# A minibinder on the helical face of a Leptotrichia DnaJ domain protein

The surface this binder covers belongs to a heat shock DnaJ domain protein from Leptotrichia. It is mostly helical, with aromatic and aliphatic side chains bordered by charged residues and short loops. The 90-residue binder meets it mainly with three strands and their neighbouring loops. Every structure and binding effect here is computed, and none has been measured.

Target sequence: MERNSIYDIKSVEDLKKVFKTFKEAKENVAQILNIEKATARSWQNLYEKYILPKTQEDMYFKDEVSKNIFYLVELNGKLQMDFLGVSYEFYTDEKKANKWYKQMVKKIHPDICRHPKATEAMQSLENLYKGMIRK

Starting binder: SLDSEEEMKGVYDAKGKIHSIILKDGSKAIIEVKAVGPAPNKNNEEKWIMLFKILEADEKFLRRFRKQIARGGVFIIPLSEVKELKLIKQ

Predicted complex (target, then binder):
């Protein structure tokens, strides 16, 4: 199983096997989930807050690309932004918004993935990004 | 009604609205539906899932979800576990 895959972490014990320190775990979890920051007070809190919900999502989504496409297509509003890892700072920091947008495009663009809803997801992604840069 | 067809495309109209729900285990709740749609799983099977918030629930329903850590108070359930989903409020 891939050490980079958060989908393979099924317990706090697994989480501690993957990362040497709690600080390292928080930083990597944030990066893997494509969120600005993981806030947690303990290994258990980090696991329960960020890993366990994603592990439960493994039953319903084959990978992160499919999951993000579902969120782009089927969600809207604040909940959509929360699940995509979009914070209010993306609306005041164009560099953060652009970085997030480019990372997402590399995953979901119809030329890169074969998901039947990839085009619809790209349209939603572009609309979100336009709102962030407010032109 | 949700047992038929397995892929309840008409349930897209549930999004954003308040419903009563009965699970196949008989547990009951009032929920706000946040999303309903097909999702491919690890076996490349396209299953319909629902994302929702709990507004009110019986104890059995709450126990079903008590061990889940929900982002933003949102839970996920496959439509195959739902016996009835009934609109209460727009």
């Amino acid at each position: 199983m891939e050490r980079n895959s958060i989908y393979d972490i099924k317990s706090v014990e697994d989480l501690k096997k993957v990362f040497k320190t709690f600080k390292e775990a928080k930083e990597n979890v944030a990066q893997i989930l494509n969120i600005e920051k993981a806030t947690a007070r303990s290994w258990q809190n980090l696991y329960e807050k960020y890993i366990l919900p994603k592990t439960q999502e493994d039953m319903y989504f084959k990978d992160e690309v499919s999951k993000n496409i579902f969120y782009l297509v089927e969600l809207n509003g604040k909940l959509q932004m929360d699940f995509l890892g979009v914070s209010y700072e993306f609306y005041t920091d164009e560099k953060k918004a652009n970085k997030w947008y480019k990372q997402m495009v590399k995953k979901i663009h119809p030329d890169i993935c074969r998901h039947p809803k990839a085009t619809e997801a790209m349209q939603s992604l572009e609309n979100l990004y336009k709102g962030m840069i407010r032109k | 009604s949700l047992d038929s067809e397995e892929e309840m495309k008409g349930v897209y109209d549930a999004k954003g609205k308040i419903h009563s729900i009965i699970l196949k285990d008989g547990s009951k709740a009032i929920i706000e539906v946040k999303a309903v749609g097909p999702a491919p799983n690890k076996n490349n099977e396209e299953k319909w899932i629902m994302l929702f918030k709990i507004l009110e629930a019986d104890e059995k329903f709450l126990r079903r979800f008590r061990k889940q850590i929900a982002r933003g108070g949102v839970f996920i359930i496959p439509l195959s576990e739902v016996k009835e989903l009934k609109l209460i409020k727009q």

In the starting model, binder Ala35, Ile49 and Ile49's strand neighbour Leu51 gather around target Phe70, while binder Ile76 and Pro78 rest on target Tyr60. Binder Pro40 makes a main-chain hydrogen bond with target Lys62, and binder Arg71 forms a salt bridge with target Glu57. Each mutant is built on the best design so far, which I call the template, and is compared with it.

## The rim and the patch around target Phe70

The first mutant combines K15L and I69R. Binder Lys15 hydrogen-bonds to the backbone of target Glu74, and binder Ile69, in another loop, lies against target Leu52 and Pro53. The predicted consequence for complex formation is a large loss. No reliable pose emerges. Leucine cannot supply the side-chain hydrogen bond, and arginine brings charge to a nonpolar contact, so either could be responsible.

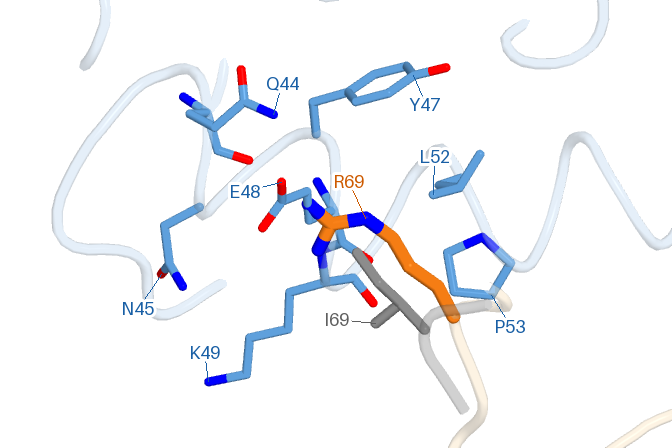
I69R laid onto the template's pose near target Leu52 and Pro53, with the old side chain gray, the new one orange and target residues blue. In every panel, a dashed line is a polar contact in that particular model; the text counts only contacts that most of the models share.

Next come A35L and K67E. Binder Ala35, on strand 2, sits against target Phe70, Glu74 and Leu75, while the binder's loop residue Lys67 only grazes target Leu52 and Gln56. Against the template, this mutant is predicted to bind far more weakly. It cannot be placed with confidence. I suspect leucine fits poorly where the alanine methyl sat, but the charge reversal may contribute.

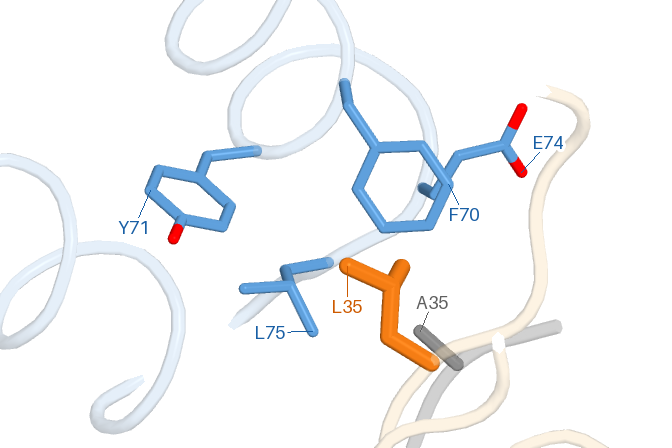
A35L laid onto the template's pose, beside target Phe70, Glu74 and Leu75.

L51F and I69F introduce aromatic rings. Binder Leu51, on strand 3, contacts target Phe70 and Leu75, and binder Ile69 covers target Leu52 and Pro53. The thing to know about this pair is that it greatly weakens the modelled interaction. There is no dependable complex to inspect, though a rigid ring may be hard to accommodate at one site or both.

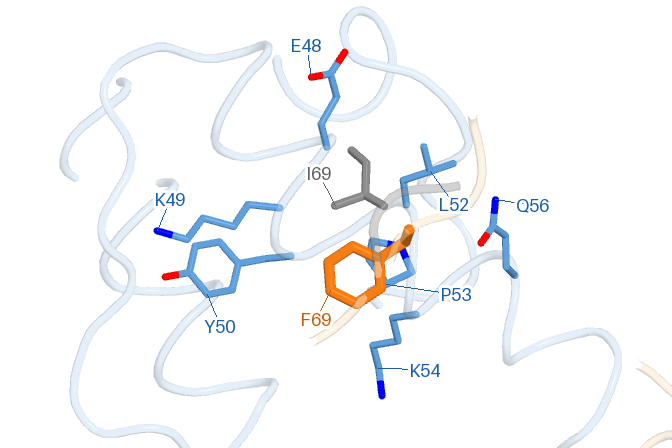
I69F superimposed on the template's pose, near target Leu52, Pro53 and Gln56.

L51W changes only the binder leucine that meets target Phe70 and Leu75. With tryptophan installed, the design is expected to be a far inferior binder. Again no convincing pose appears, and this time a single substitution is responsible, which suggests that room at position 51 is limited.

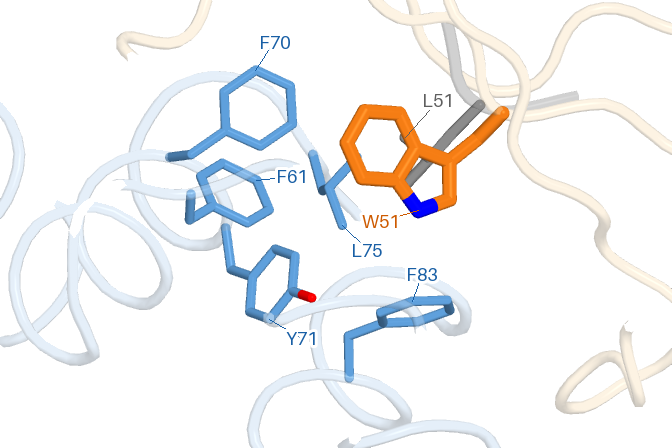
L51W among target Phe61, Phe70, Tyr71, Leu75 and Phe83.

## The strands facing target Tyr60 and Phe70

A39D and I76E place acids on strands 2 and 4, where binder Ala39 touches target Phe61 and binder Ile76 touches target Tyr60. For complex formation, the computed result is a large loss. The binder finds no well-defined position. Stripping water from a carboxylate to set it against an aromatic ring is costly, and that could apply at either site.

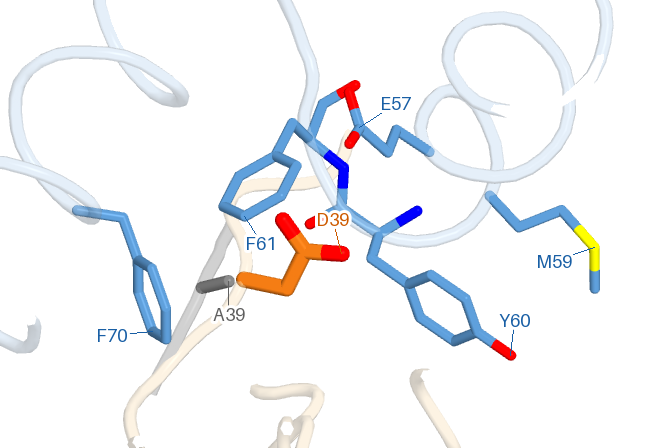
A39D laid onto the template's pose, near target Tyr60, Phe61 and Phe70.

L51I comes with P78F. Binder Leu51 lies on target Phe70 and Leu75, and binder Pro78, on strand 4, lies on target Tyr60. So, this mutant versus the template: it is predicted to bind tighter. Ile51 keeps target Phe70 but leaves Leu75, Phe78 sits against target Tyr60, and the backbone of binder Ile76 gains a hydrogen bond to that tyrosine. Aromatic packing may help, as may isoleucine's preference for strands, but I cannot separate them. Both substitutions enter the template.

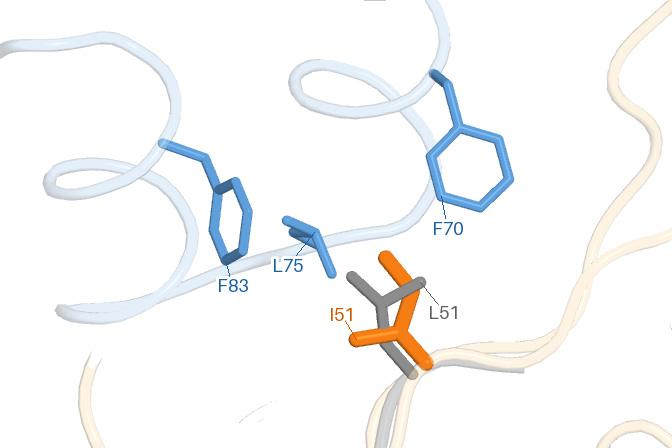
L51I beside target Phe70, Leu75 and Phe83.

A35R replaces the binder alanine that now contacts target Phe70 and Glu74. This substitution severely weakens the predicted interaction, leaving no trustworthy pose. One might imagine arginine pairing with target Glu74, but a long, charged side chain apparently does not suit this close, largely nonpolar site.

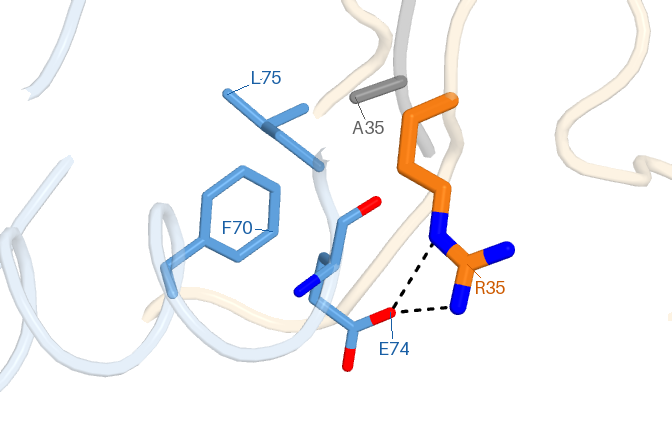
A35R with target Phe70, Glu74 and Leu75.

A35Y and F78E alter that same alanine and the binder phenylalanine resting on target Tyr60. With both installed, the design is modelled as an inferior binder. Tyr35 contacts target Phe70, Glu74 and Leu75, and Glu78 still meets target Tyr60, but the pose shifts. Binder Ala39 moves from target Phe61 to Tyr60 and Phe70, and binder Lys15 and Asn44 lose their hydrogen bonds. The tyrosine may fit only by displacing the binder, although losing the ring at 78 could also matter.

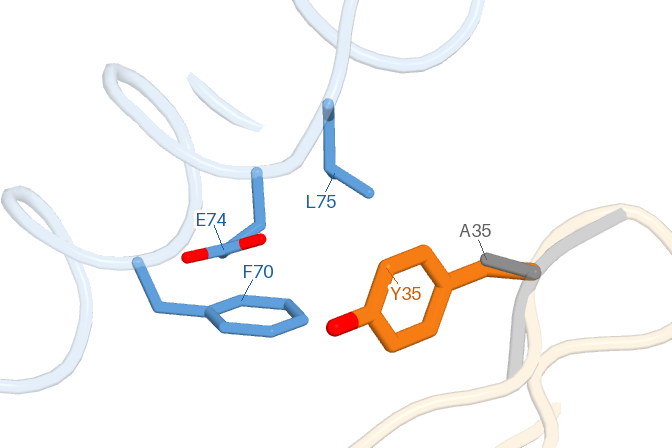
A35Y near target Phe70, Glu74 and Leu75, with the old binder laid onto the new pose.

## Between target Lys62 and Phe70

N44M replaces a binder asparagine on strand 3 that hydrogen-bonds to target Lys62. The predicted consequence for complex formation is essentially no difference, and the template keeps Asn44. Methionine lies against the lysine instead, while binder Ile69 loses contact with target Pro53. Either the hydrogen bond is worth little or the new packing compensates for it.

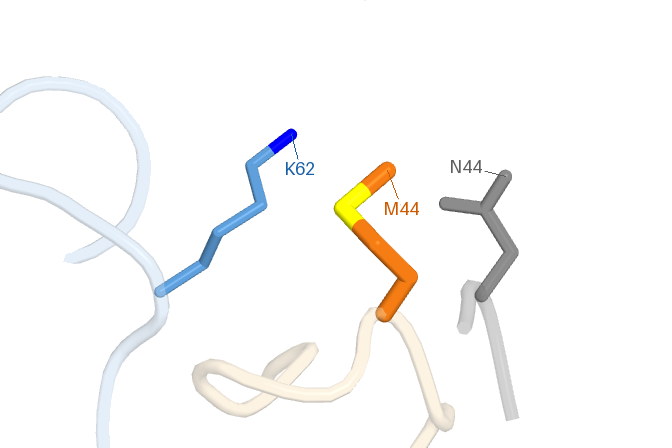
N44M next to target Lys62.

P38V changes a proline on the binder's strand 2 that only brushes target Phe70, Glu74 and Lys117. Set against the template, the mutant is computed to bind far more weakly. It has no reliable pose, and such light contacts do not explain why. Perhaps the proline holds the backbone in a shape its neighbours need.

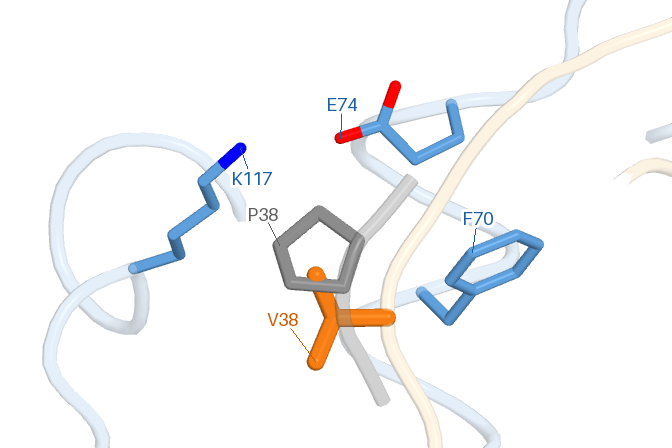
P38V laid onto the template's pose, near target Phe70, Glu74 and Lys117.

I49V trims a methyl group from binder Ile49, which reaches from strand 3 to target Tyr60, Phe61 and Phe70. The thing to know here is that the predicted interaction strengthens, so Val49 joins the template. Valine retains only target Phe70, while binder Pro40 gains packing against target Lys62 and Ser66. My reading is that the smaller side chain lets the adjacent strand settle more comfortably.

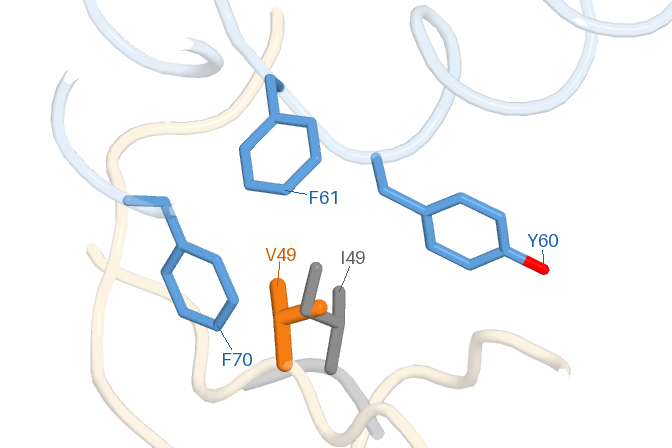
I49V facing target Tyr60, Phe61 and Phe70.

## The binder's loops and strand 2

K67R and R71M share a binder loop. The backbone of Lys67 hydrogen-bonds to target Gln56, while Arg71 pairs with target Glu57 and leans on target Phe83. With these installed, the design is expected to be a much poorer binder. Met71 keeps the Phe83 contact but cannot form the salt bridge, and Arg67 scarcely reaches Gln56. The lost charge pair is my main suspect, though neither substitution is tested alone.

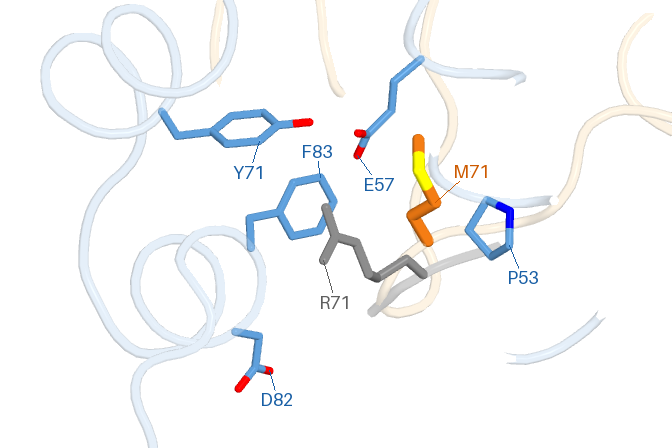
R71M with target Glu57, Tyr71 and Phe83.

V36R and P40R put arginines on strand 2. Binder Val36 just skims target Glu74, whereas binder Pro40 nestles against target Lys62 and Ser66 and shares a main-chain hydrogen bond with that lysine. The computed effect on complex formation is a loss. Arg40 preserves the hydrogen bond but packs against target Pro116 instead. Binder Ile76 gains target Phe61, but binder Ala35 loses target Glu74 and Leu75, and binder Lys42 loses target Lys62. Together the arginines seem to unsettle the strand.

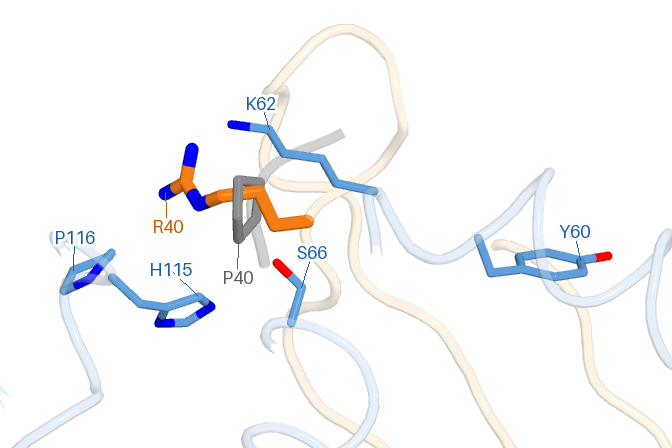
P40R near target Lys62, Ser66, His115 and Pro116.

K34V is paired with N44E. Binder Lys34, on strand 2, lies against target Leu79, and binder Asn44 hydrogen-bonds to target Lys62. So, compared with the template, this mutant is predicted to bind more weakly. Val34 hardly reaches the target, and Glu44 makes no lasting contact despite the nearby lysine, although binder Arg71 gains a hydrogen bond to target Tyr71. Valine may be too short to replace lysine's hydrocarbon stem, but the glutamate could share the blame.

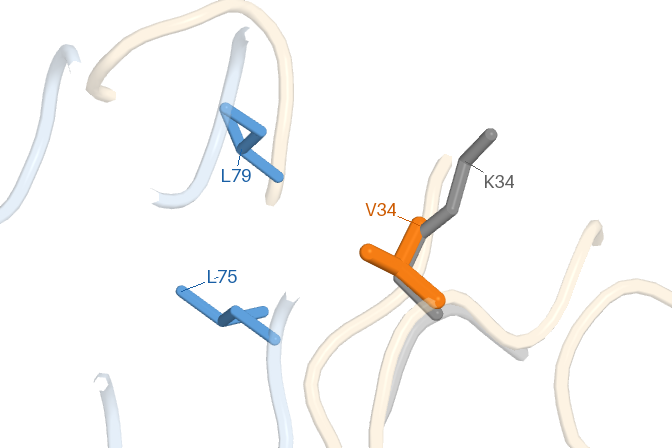
K34V beside target Leu75 and Leu79.

K42P replaces a binder loop lysine that rests against target Lys62. This substitution weakens the modelled interaction. Pro42 has no persistent partner, while binder Arg71 picks up a hydrogen bond to the backbone of target Phe83. The cost may come from proline constraining the loop as much as from the missing contact.

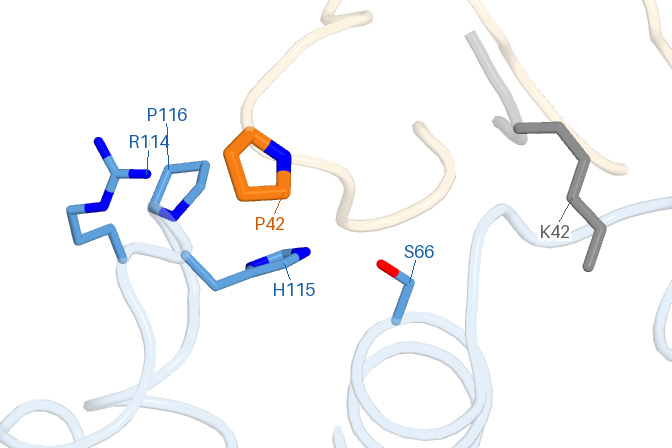
K42P near target Ser66, His115 and Pro116, with the old binder laid onto the new pose.

G72F adds a side chain at a binder loop glycine that makes only glancing contact with target Leu79. With phenylalanine installed, the design is predicted to be a superior binder, and it becomes the template. The ring lies against target Leu79, Asp82 and Phe83, probably covering nonpolar surface that glycine left open. Binder Lys42 loses its contact with target Lys62, which suggests that contact is dispensable.

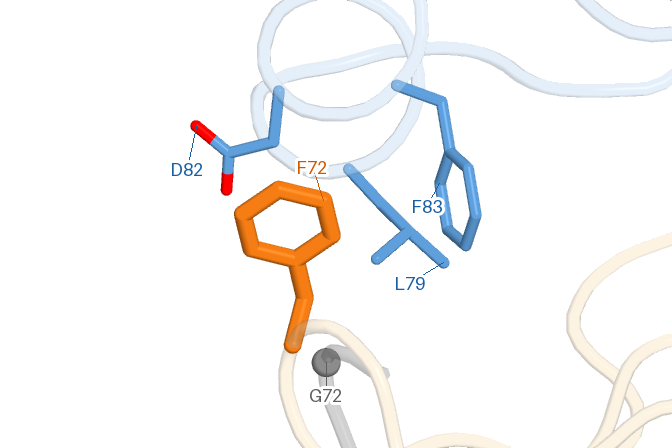
G72F with target Leu79, Asp82 and Phe83.

A35E puts an acid where binder Ala35 meets target Phe70, Glu74 and Leu75. Its predicted consequence for complex formation is a large loss, with no credible pose. Repulsion from target Glu74 may contribute, but arginine also fares badly here, so a likelier common cause is added bulk and charge in a snug site.

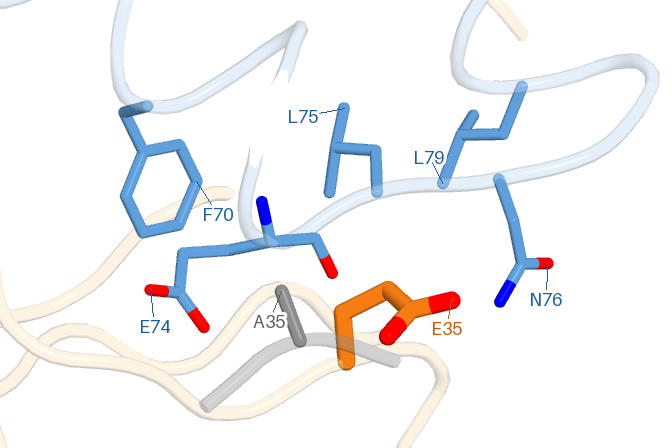
A35E among target Phe70, Glu74, Leu75 and Leu79.

## The interface as a whole

The best design carries I49V, L51I, G72F and P78F. It is predicted to bind far better than the starting binder, and its interface is modelled with confidence.

Final binder: SLDSEEEMKGVYDAKGKIHSIILKDGSKAIIEVKAVGPAPNKNNEEKWVMIFKILEADEKFLRRFRKQIARFGVFIIFLSEVKELKLIKQ

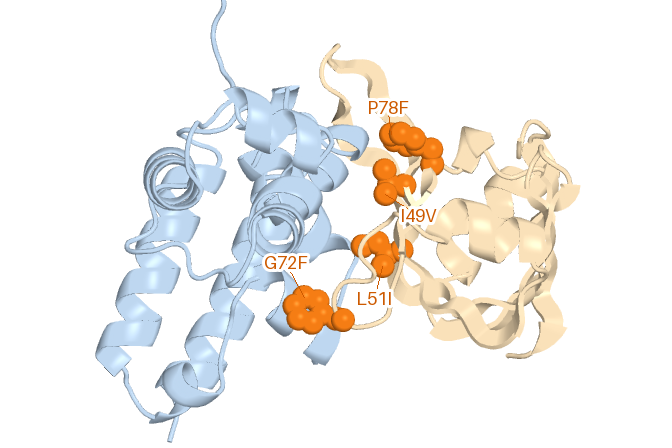
The final complex, with the target pale blue, the binder pale orange and the side chains from I49V, L51I, G72F and P78F as orange spheres.

The predictions favor compact nonpolar side chains over target Phe70 and Leu75: alanine at binder position 35, valine at 49 and isoleucine at 51. Larger rings find room to either side, with binder Phe72 joining Val74 on target Leu79 and Phe83, and binder Phe78 joining Ile76 on target Tyr60. The support for Ile51 and Phe78 applies only to the pair.

Around that centre, the favored designs keep binder Arg71 paired with target Glu57, binder Lys34 against target Leu79, and the binder prolines at 38 and 40. Position 44 accepts either asparagine or methionine. The clearest things to avoid in the binder are charge at 35, tryptophan at 51, valine in place of Pro38 and proline at 42. Paired substitutions also argue, less firmly, against acids facing target Tyr60 and Phe61 and against a bulkier residue at binder position 69.